The target is an HTH ArsR-type domain-containing protein from Streptomyces, possibly a single domain of it: MHAVQEPPDVVFLPVRTTTAPFEDAEVGAMVAMLKTLGGPIRVRLLQTLALQELSVGELTERVGVHYAAVSQSLTRLRAAGLVTARRSGNRLLYRTTNPHLPSLLATVLHLAAHAAPPEPDNLRDHH

The starting binder is a nanobody, numbered sequentially along its chain: QVQLQESGGGLVQAGGSLRLSCAASGNIVLLAVMGWYRQAPGKEREFVAAILINGFTGYADSVKGRFTISRDNAKNTVYLQMNSLKPEDTAVYYCASGNRKYWGQGTQVTVSS

Here is the predicted structure of the unmutated complex.
């Protein structure tokens, strides 16, 4: 058994003014966002950029992956509206766009850390 | 929807230490990342250090090994321990949250040679 530090309090997202189920378009947008977030390089880039504006070269050093993979991942994140870039002299500096994103990442990490281990196959019995 | 209040600045001789505090209140979602920036006269505001609510940290290269950021989530307070201070560290230090949308009023740090 390992001790798991409790993450911060549950993230409070803006509440809709109605209690209706999500619309189909909203569900589609949520799924697209989760798919965008669901890459290991993209998660590491977002965690790093949540702290600091950085260039592609700096991100490559921090994340430890090839320059082309970082650049391609940033293009995808930028297209999804999750990062933006600004010029500072001759450098292009990236940053996250949404202040709710760091809280989301922390919550997902907490969920992953508290997931039950998979049962061994010889113990599973499905009807 | 966030209020940030810095404290702990002052005058210190080179080689000395100071500890800055940033007390935060408001929407806790917007406090998931908090950081320190600084601005010397005639220069642009620059990143110093930041900390995520789960404790993950990042530092500017110029302060790595000398400065330590920490947070107390029960008090919604972020600290910057500044050791081995140099005259080049002289600046107004600002606390910020989120994507740099919310800022405190700043606290002056002056390092004399």
């Amino acid at each position: 058994m390992h001790a798991v530090q409790e993450p911060p309090d549950v993230v409070f997202l803006p509440v809709r003014t109605t209690t209706a189920p999500f619309e189909d378009a909203e569900v589609g947008a949520m799924v697209a966002m989760l798919k965008t977030l669901g890459g290991p390089i993209r998660v590491r880039l977002l965690q790093t950029l949540a702290l600091q504006e950085l260039s592609v070269g700096e991100l490559t050093e921090r994340v430890g992956v090839h320059y082309a993979a970082v650049s391609q991942s940033l293009t995808r994140l930028r297209a999804a509206g999750l990062v933006t870039a600004r010029r500072s002299g001759n450098r292009l500096l990236y940053r996250t766009t949404n202040p709710h994103l760091p809280s989301l990442l922390a919550t997902v990490l907490h969920l992953a850390a508290h997931a039950a281990p998979p049962e061994p196959d010889n113990l599973r019995d499905h009807h | 929807q966030v209020q940030l209040q810095e404290s702990g600045g002052g005058l210190v001789q080179a080689g000395g230490s100071l500890r800055l505090s940033c007390a935060a209140s408001g929407n806790i979602v917007l406090l998931a990342v908090m950081g320190w920036y600084r601005q010397a006269p005639g220069k642009e505001r620059e990143f110093v250090a930041a900390i995520l609510i789960n404790g993950f940290t990042g530092y500017a290269d110029s302060v790595k090994g000398r400065f330590t950021i920490s947070r107390d989530n029960a008090k919604n307070t972020v600290y910057l321990q500044m050791n081995s201070l140099k005259p080049e560290d002289t600046a107004v230090y600002y606390c910020a949250s989120g994507n740099r949308k919310y800022w405190g009023q700043g606290t002056q740090v002056t390092v004399s040679s």

The site spans helices carrying the target's Gln47, Leu51, His100 and Pro102, plus neighbouring loop and strand residues. The binder's CDR1 loop lies against target Pro99 to Ser103, its CDR2 and framework Phe47 gather around target Leu51, and its CDR3 hydrogen-bonds to the backbone of target Thr97. All structures and outcomes here are computed predictions, plausible but unverified by experiment.

Edits always name binder residues, and each round begins from the current lead, the best design so far.

## Round 1

Is the Phe56Leu, Tyr59Gly variant predicted to bind more tightly than the starting design? No, predicted binding is essentially unchanged, and the start remains the current lead. In CDR2, leucine rests on the target's Gln47 and Leu51 as phenylalanine does, suggesting that an aromatic ring is optional. Position 59 only grazes target Gln52 and Arg62 either way.

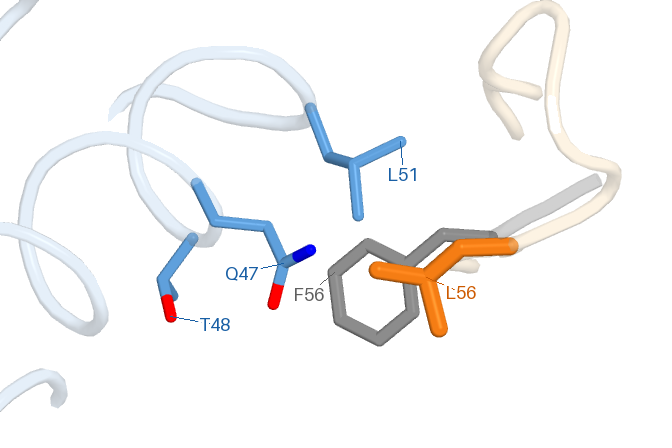
Phe56Leu beside target Gln47, Thr48 and Leu51, with the old side chain gray, the new one orange and target residues blue. Here and below, any dashes link polar atoms that lie close in one sampled model; some don't hold up in repeat predictions, and the text doesn't count them.

## Round 2

Do Val29Ile and Leu30Ser loosen the modelled hold on the target? Yes, the predicted hold is reduced. In the current lead, these CDR1 positions lie against the target's His100 and Pro99 respectively; the variant cannot be placed reliably. Serine may give up useful nonpolar cover on the proline, but the two edits cannot be separated.

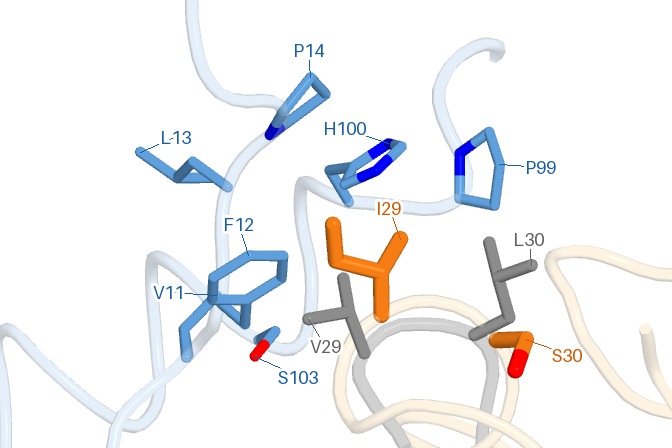
Val29Ile and Leu30Ser, overlaid on the earlier pose near target Pro99, His100 and Ser103.

## Round 3

How do Val33Ala and Ile53Val alter the interaction? The predicted interaction is enhanced, and this variant becomes the current lead. Alanine keeps CDR1's contact with target Pro102, while CDR2 position 53 still just brushes target Ala106. The binder's Leu52 now also reaches target Ala50. Smaller side chains may let the loops settle more snugly, though neither edit can be credited alone.

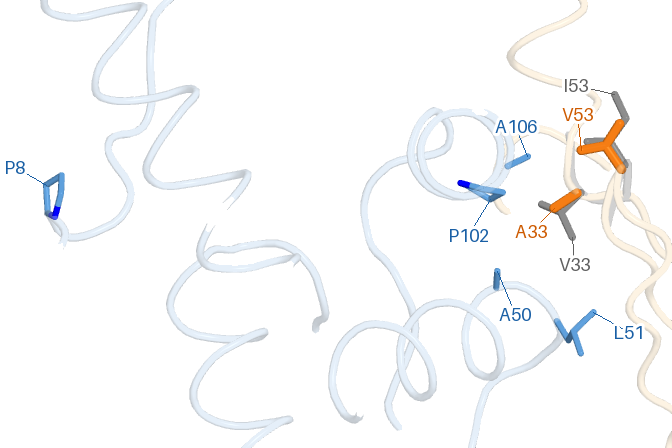
Val33Ala and Ile53Val with target Ala50, Leu51, Pro102 and Ala106.

## Round 4

If we introduce Gly98Glu, should we expect improvement? No, expect a large decline. This CDR3 glycine lightly touches the target's Pro99, and with glutamate there is no dependable model of the complex. Glycine takes little room and permits unusual backbone angles, and the loop may need either property.

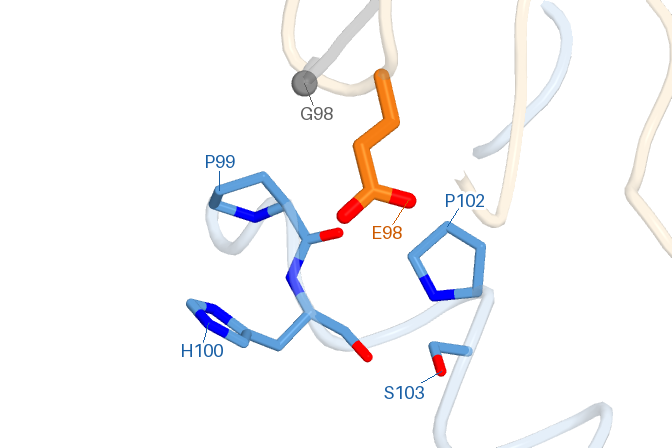
Gly98Glu, overlaid on the earlier pose near target Pro99, His100 and Pro102.

## Round 5

Does Gly98Ile give tighter predicted binding than the current lead? No, predicted binding is far weaker. The glancing contact with target Pro99 again gives way to an uncertain placement. Since charged and nonpolar replacements both fare badly, size or backbone geometry is a likelier cause than charge.

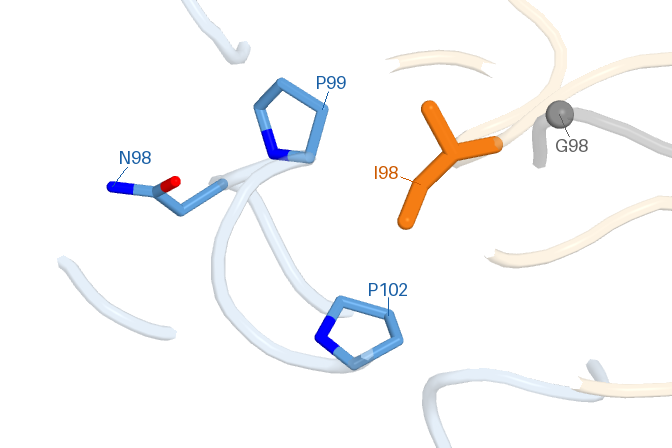
Gly98Ile near target Asn98, Pro99 and Pro102.

## Round 6

Do Ile51Trp and Tyr59Ser reduce the predicted hold? Yes, it weakens. Tryptophan in CDR2 skims target Leu51 just as isoleucine does, while serine keeps a faint touch on target Gln52 but none on Arg62. The binder's Asn99 shifts its packing from target Pro99 to Thr97. Tryptophan's bulk might disturb the loops, but the contacts do not settle the cause.

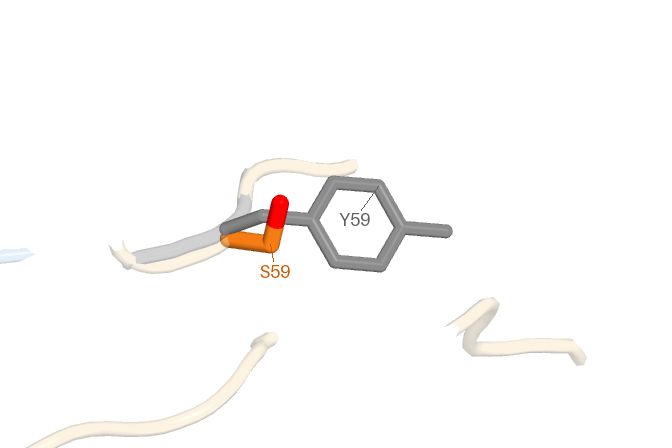
Tyr59Ser, with the old binder overlaid on the new pose and no target residue close enough to draw.

## Round 7

What does Leu52Phe do to the interaction? The predicted interaction is diminished. Leucine in CDR2 sits on the target's Ala50 and Leu51, whereas phenylalanine lies against its Pro102, Leu105 and Ala106. The binder gains contacts elsewhere, including Asn54 with target Leu109, but its Val29 leaves target His100. The larger ring appears to rearrange the fit, so new contacts need not mean a better design.

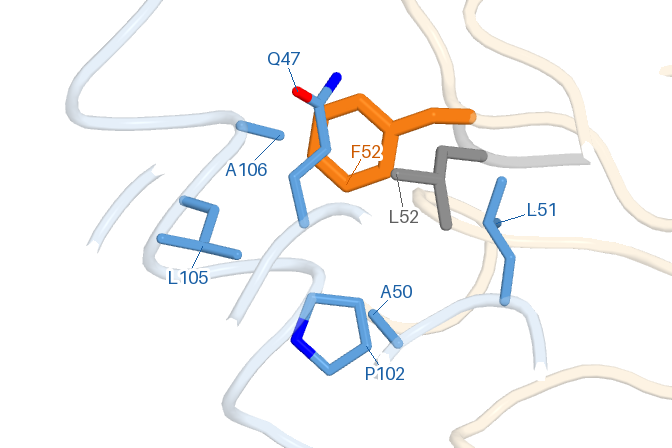
Leu52Phe among target Ala50, Leu51, Pro102, Leu105 and Ala106.

## Round 8

Should we expect Val29Gln to improve the binder? No, expect no meaningful change. Valine nestles against the target's His100 and Ser103, while glutamine only brushes these and Pro99. The binder's Leu52 gains target Gln47, and its Lys64 is no longer near the like-charged target Arg62. These shifts may offset the looser CDR1 contact, and the current lead stays.

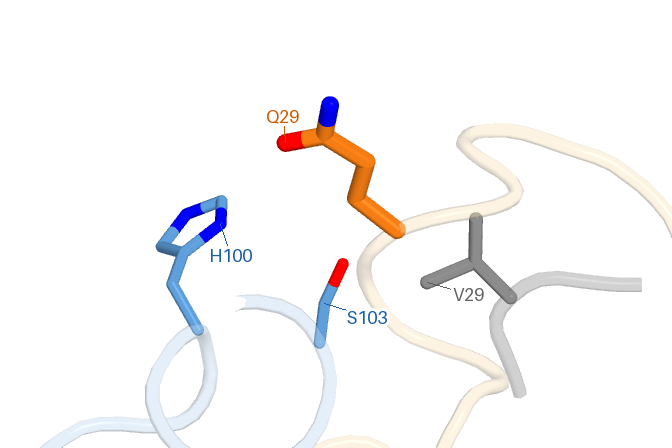
Val29Gln beside target His100 and Ser103.

## Round 9

Is the Leu52Glu, Gly58Ser, Arg100Lys variant predicted to bind more tightly? No, it is predicted to bind far more weakly, and its position is uncertain. In the current lead, Leu52 covers target Ala50 and Leu51, Gly58 grazes target Leu51, and Arg100 in CDR3 sits near the like-charged target Arg95. Placing a carboxylate against a nonpolar patch is a plausible cost, though any of the edits could contribute.

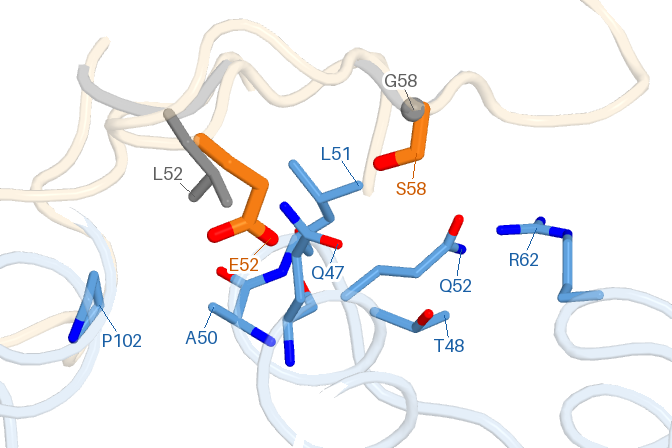
Leu52Glu and Gly58Ser, overlaid on the earlier pose near target Ala50, Leu51 and Gln52.

## Round 10

Does Leu30Phe weaken the modelled hold? No, the predicted hold is about the same, and the edit is not kept. Both side chains lie on the target's Pro99 and His100, and the binder's Asn54 picks up target Leu109. This CDR1 position seems to accept either large hydrophobic shape.

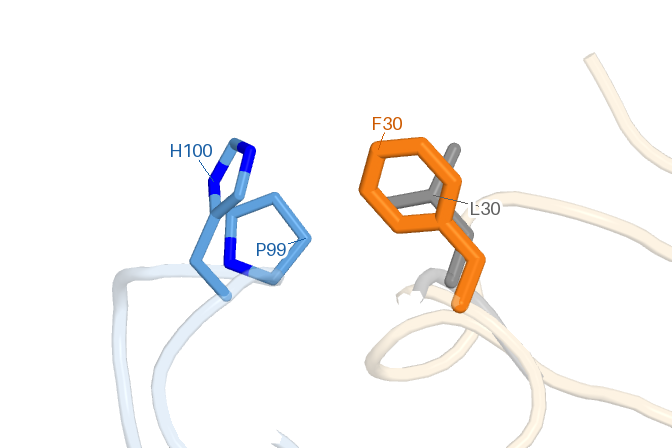
Leu30Phe against target Pro99 and His100.

## Round 11

How do Ile28Thr, Thr57Ala and Tyr59Glu affect the interaction? They enhance it in the prediction, and all are carried into the current lead. Position 28 in CDR1 has no lasting target contact before or after, position 57 in CDR2 still skims target Leu51, and position 59 gives up its faint touch on target Gln52 and Arg62. These contacts do not explain the gain.

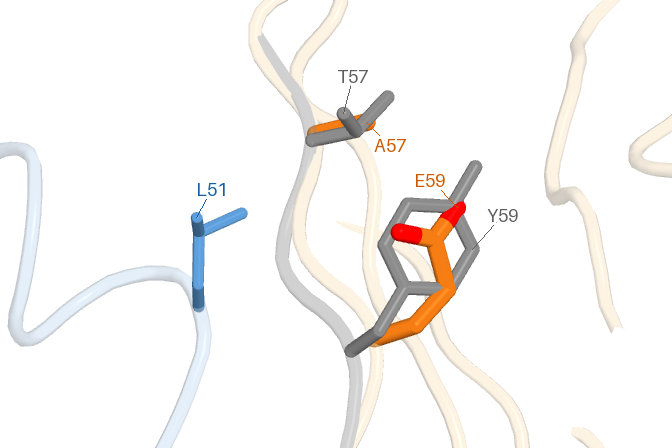
Thr57Ala and Tyr59Glu with target Leu51.

## Round 12

With Phe56Val and Arg100Leu, should we expect a better binder? No, expect a steep decline, with no reliable placement on the target. Valine may be too short to cover target Gln47 and Leu51 as phenylalanine and leucine do. Replacing the binder's Arg100 removes a positive charge near target Arg95, yet any relief fails to rescue the pair.

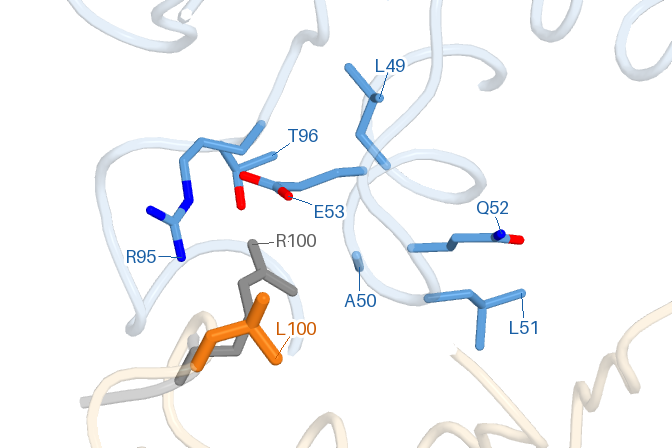
Arg100Leu near target Glu53, Arg95 and Thr96.

## Round 13

Do Ala33Gly and Gly58Leu tighten predicted binding? No, it becomes far weaker, and the complex cannot be modelled with confidence. Glycine removes the methyl group that meets target Pro102, while leucine adds bulk where the binder passes close to target Leu51. Lost packing, crowding or both could be responsible.

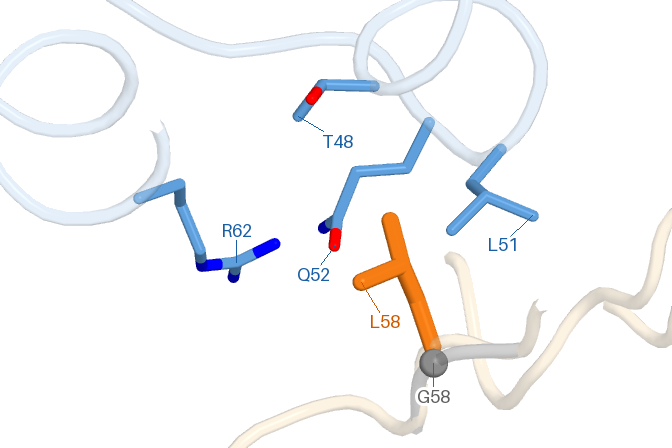
Gly58Leu, overlaid on the earlier pose near target Thr48, Leu51 and Gln52.

## Round 14

Does Asn54Asp lessen the predicted hold? No, the modelled hold becomes firmer, and the edit joins the current lead. Asparagine in CDR2 rests against target Leu109, whereas aspartate only brushes that residue and target Gln47. The side chains are similar in size, so the added negative charge may matter, but no new contact accounts for the improvement.

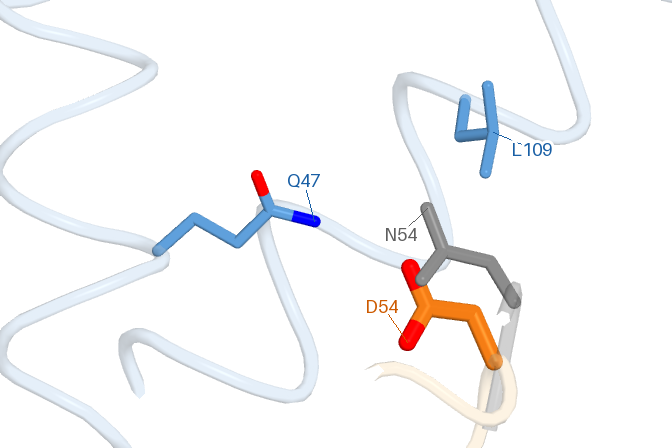
Asn54Asp near target Gln47 and Leu109.

## Round 15

How do Ala32Ile, Ala57Tyr and Arg100Asn change the interaction? The predicted interaction is greatly diminished, leaving no trustworthy pose. In the current lead, Ala32 fits against target Pro102 and Ser103, and Ala57 grazes target Leu51. The binder's Arg100 by now lies along target Glu53 and Arg95, forming a salt bridge with the glutamate. Asparagine cannot supply that charge pairing, and the enlarged side chains may crowd the interface.

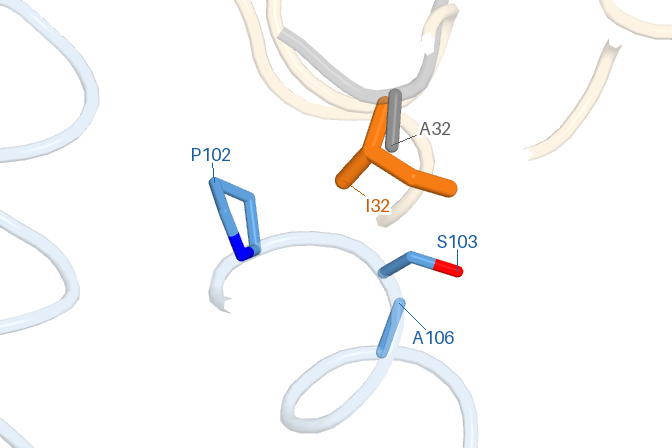
Ala32Ile beside target Pro102, Ser103 and Ala106.

## Round 16

Should we expect a gain from Gly98His and Arg100Tyr? No, expect a large loss. Histidine goes beyond glycine's light touch, hydrogen-bonding to the backbone of target Asn98 and contacting Pro99 and Pro102. Tyrosine stays against target Glu53 and Arg95 but trades the salt bridge for a hydrogen bond to Glu53's backbone. The binder's Val29 and Ala32 leave target Ser103, and its Asn99 loses a bond to target Thr96's backbone. The new contacts seem to come at the expense of the existing fit.

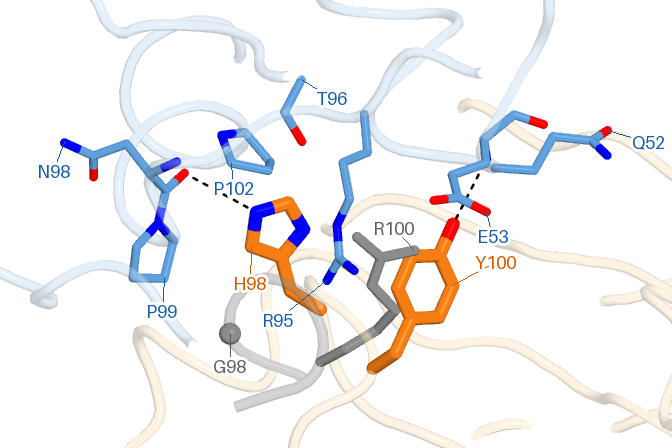
Gly98His and Arg100Tyr with target Glu53, Arg95, Asn98, Pro99 and Pro102.

## Round 17

Is the Leu30Arg, Asp54Arg, Arg100Leu variant predicted to outbind the current lead? No, predicted binding is much weaker, and its placement is unresolved. The edits put a charge where leucine covers target Pro99, reverse the charge near target Gln47 and Leu109, and remove the partner of target Glu53. Each could plausibly hurt.

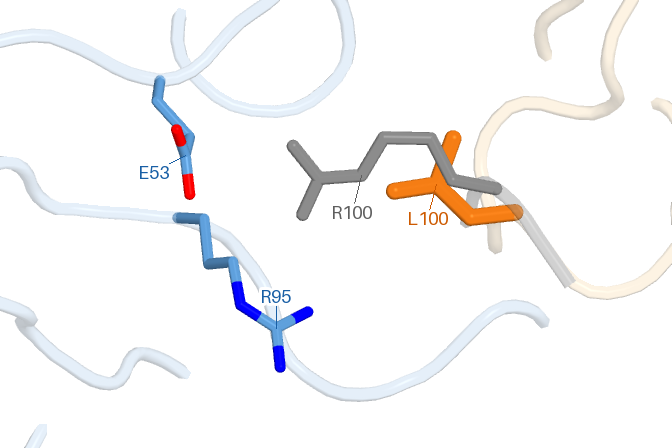
Arg100Leu, overlaid on the earlier pose beside target Glu53 and Arg95.

## Round 18

Do Leu30Ser, Asn99Glu and Arg100Tyr reduce the modelled hold? Yes, the predicted hold drops sharply. Serine loses leucine's contact with target Pro99. In CDR3, glutamate lies along target Thr96 to Pro99 and hydrogen-bonds to Thr96, but lacks asparagine's bonds to the Thr96 and Thr97 backbone. Tyrosine gives up the salt bridge and merely skims target Leu51 and Gln52. The binder's Val29 and Ala33 also leave target Ser103 and Pro102 respectively, suggesting that CDR1 loosens along with CDR3.

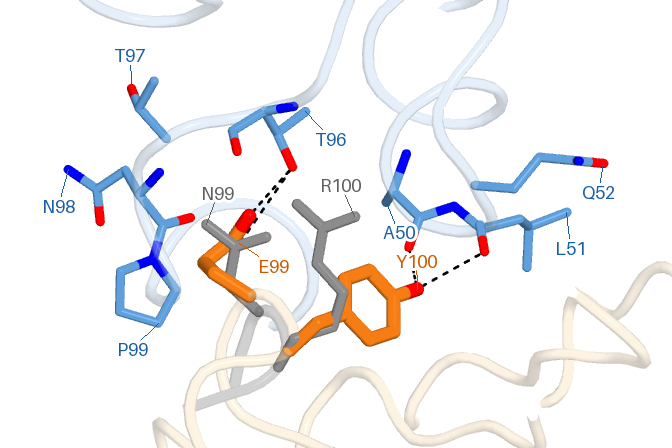
Asn99Glu and Arg100Tyr near target Leu51, Gln52, Thr96, Thr97 and Pro99.

## What the predictions favor

The best design comes from round 14 and carries Ile28Thr, Val33Ala, Ile53Val, Asn54Asp, Thr57Ala and Tyr59Glu. It is predicted to be far better than the start, with a confidently modelled interface: QVQLQESGGGLVQAGGSLRLSCAASGNTVLLAAMGWYRQAPGKEREFVAAILVDGFAGEADSVKGRFTISRDNAKNTVYLQMNSLKPEDTAVYYCASGNRKYWGQGTQVTVSS

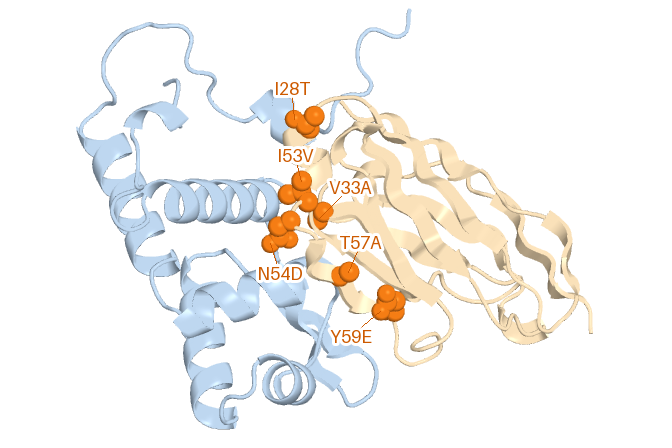
The final complex, with the target pale blue, the binder pale orange and side chains that differ from the start as orange spheres.

The predictions favor hydrophobic cover around the target's Leu51, supplied by the binder's Phe47, Ala50, Leu52 and Phe56. Leucine suits position 52 best among those tried, while 56 appears to accept phenylalanine or leucine. Against target Pro99 to Ser103, they favor alanines at binder positions 32 and 33 and a large nonpolar residue at 30, with more latitude at 29.

In CDR3, the favored arrangement is Gly98, then Asn99 bonding to the backbone of target Thr96 and Thr97, then Arg100 pairing with target Glu53. Every variant replacing that arginine fares far worse, though always alongside other edits. At the interface's edge, aspartate is preferred to asparagine at binder position 54.

The clearest things to avoid are a side chain at binder position 98 and phenylalanine at 52. Combined edits also caution against charge at 52, serine or arginine at 30, and added bulk at 32, 51, 57 or 58.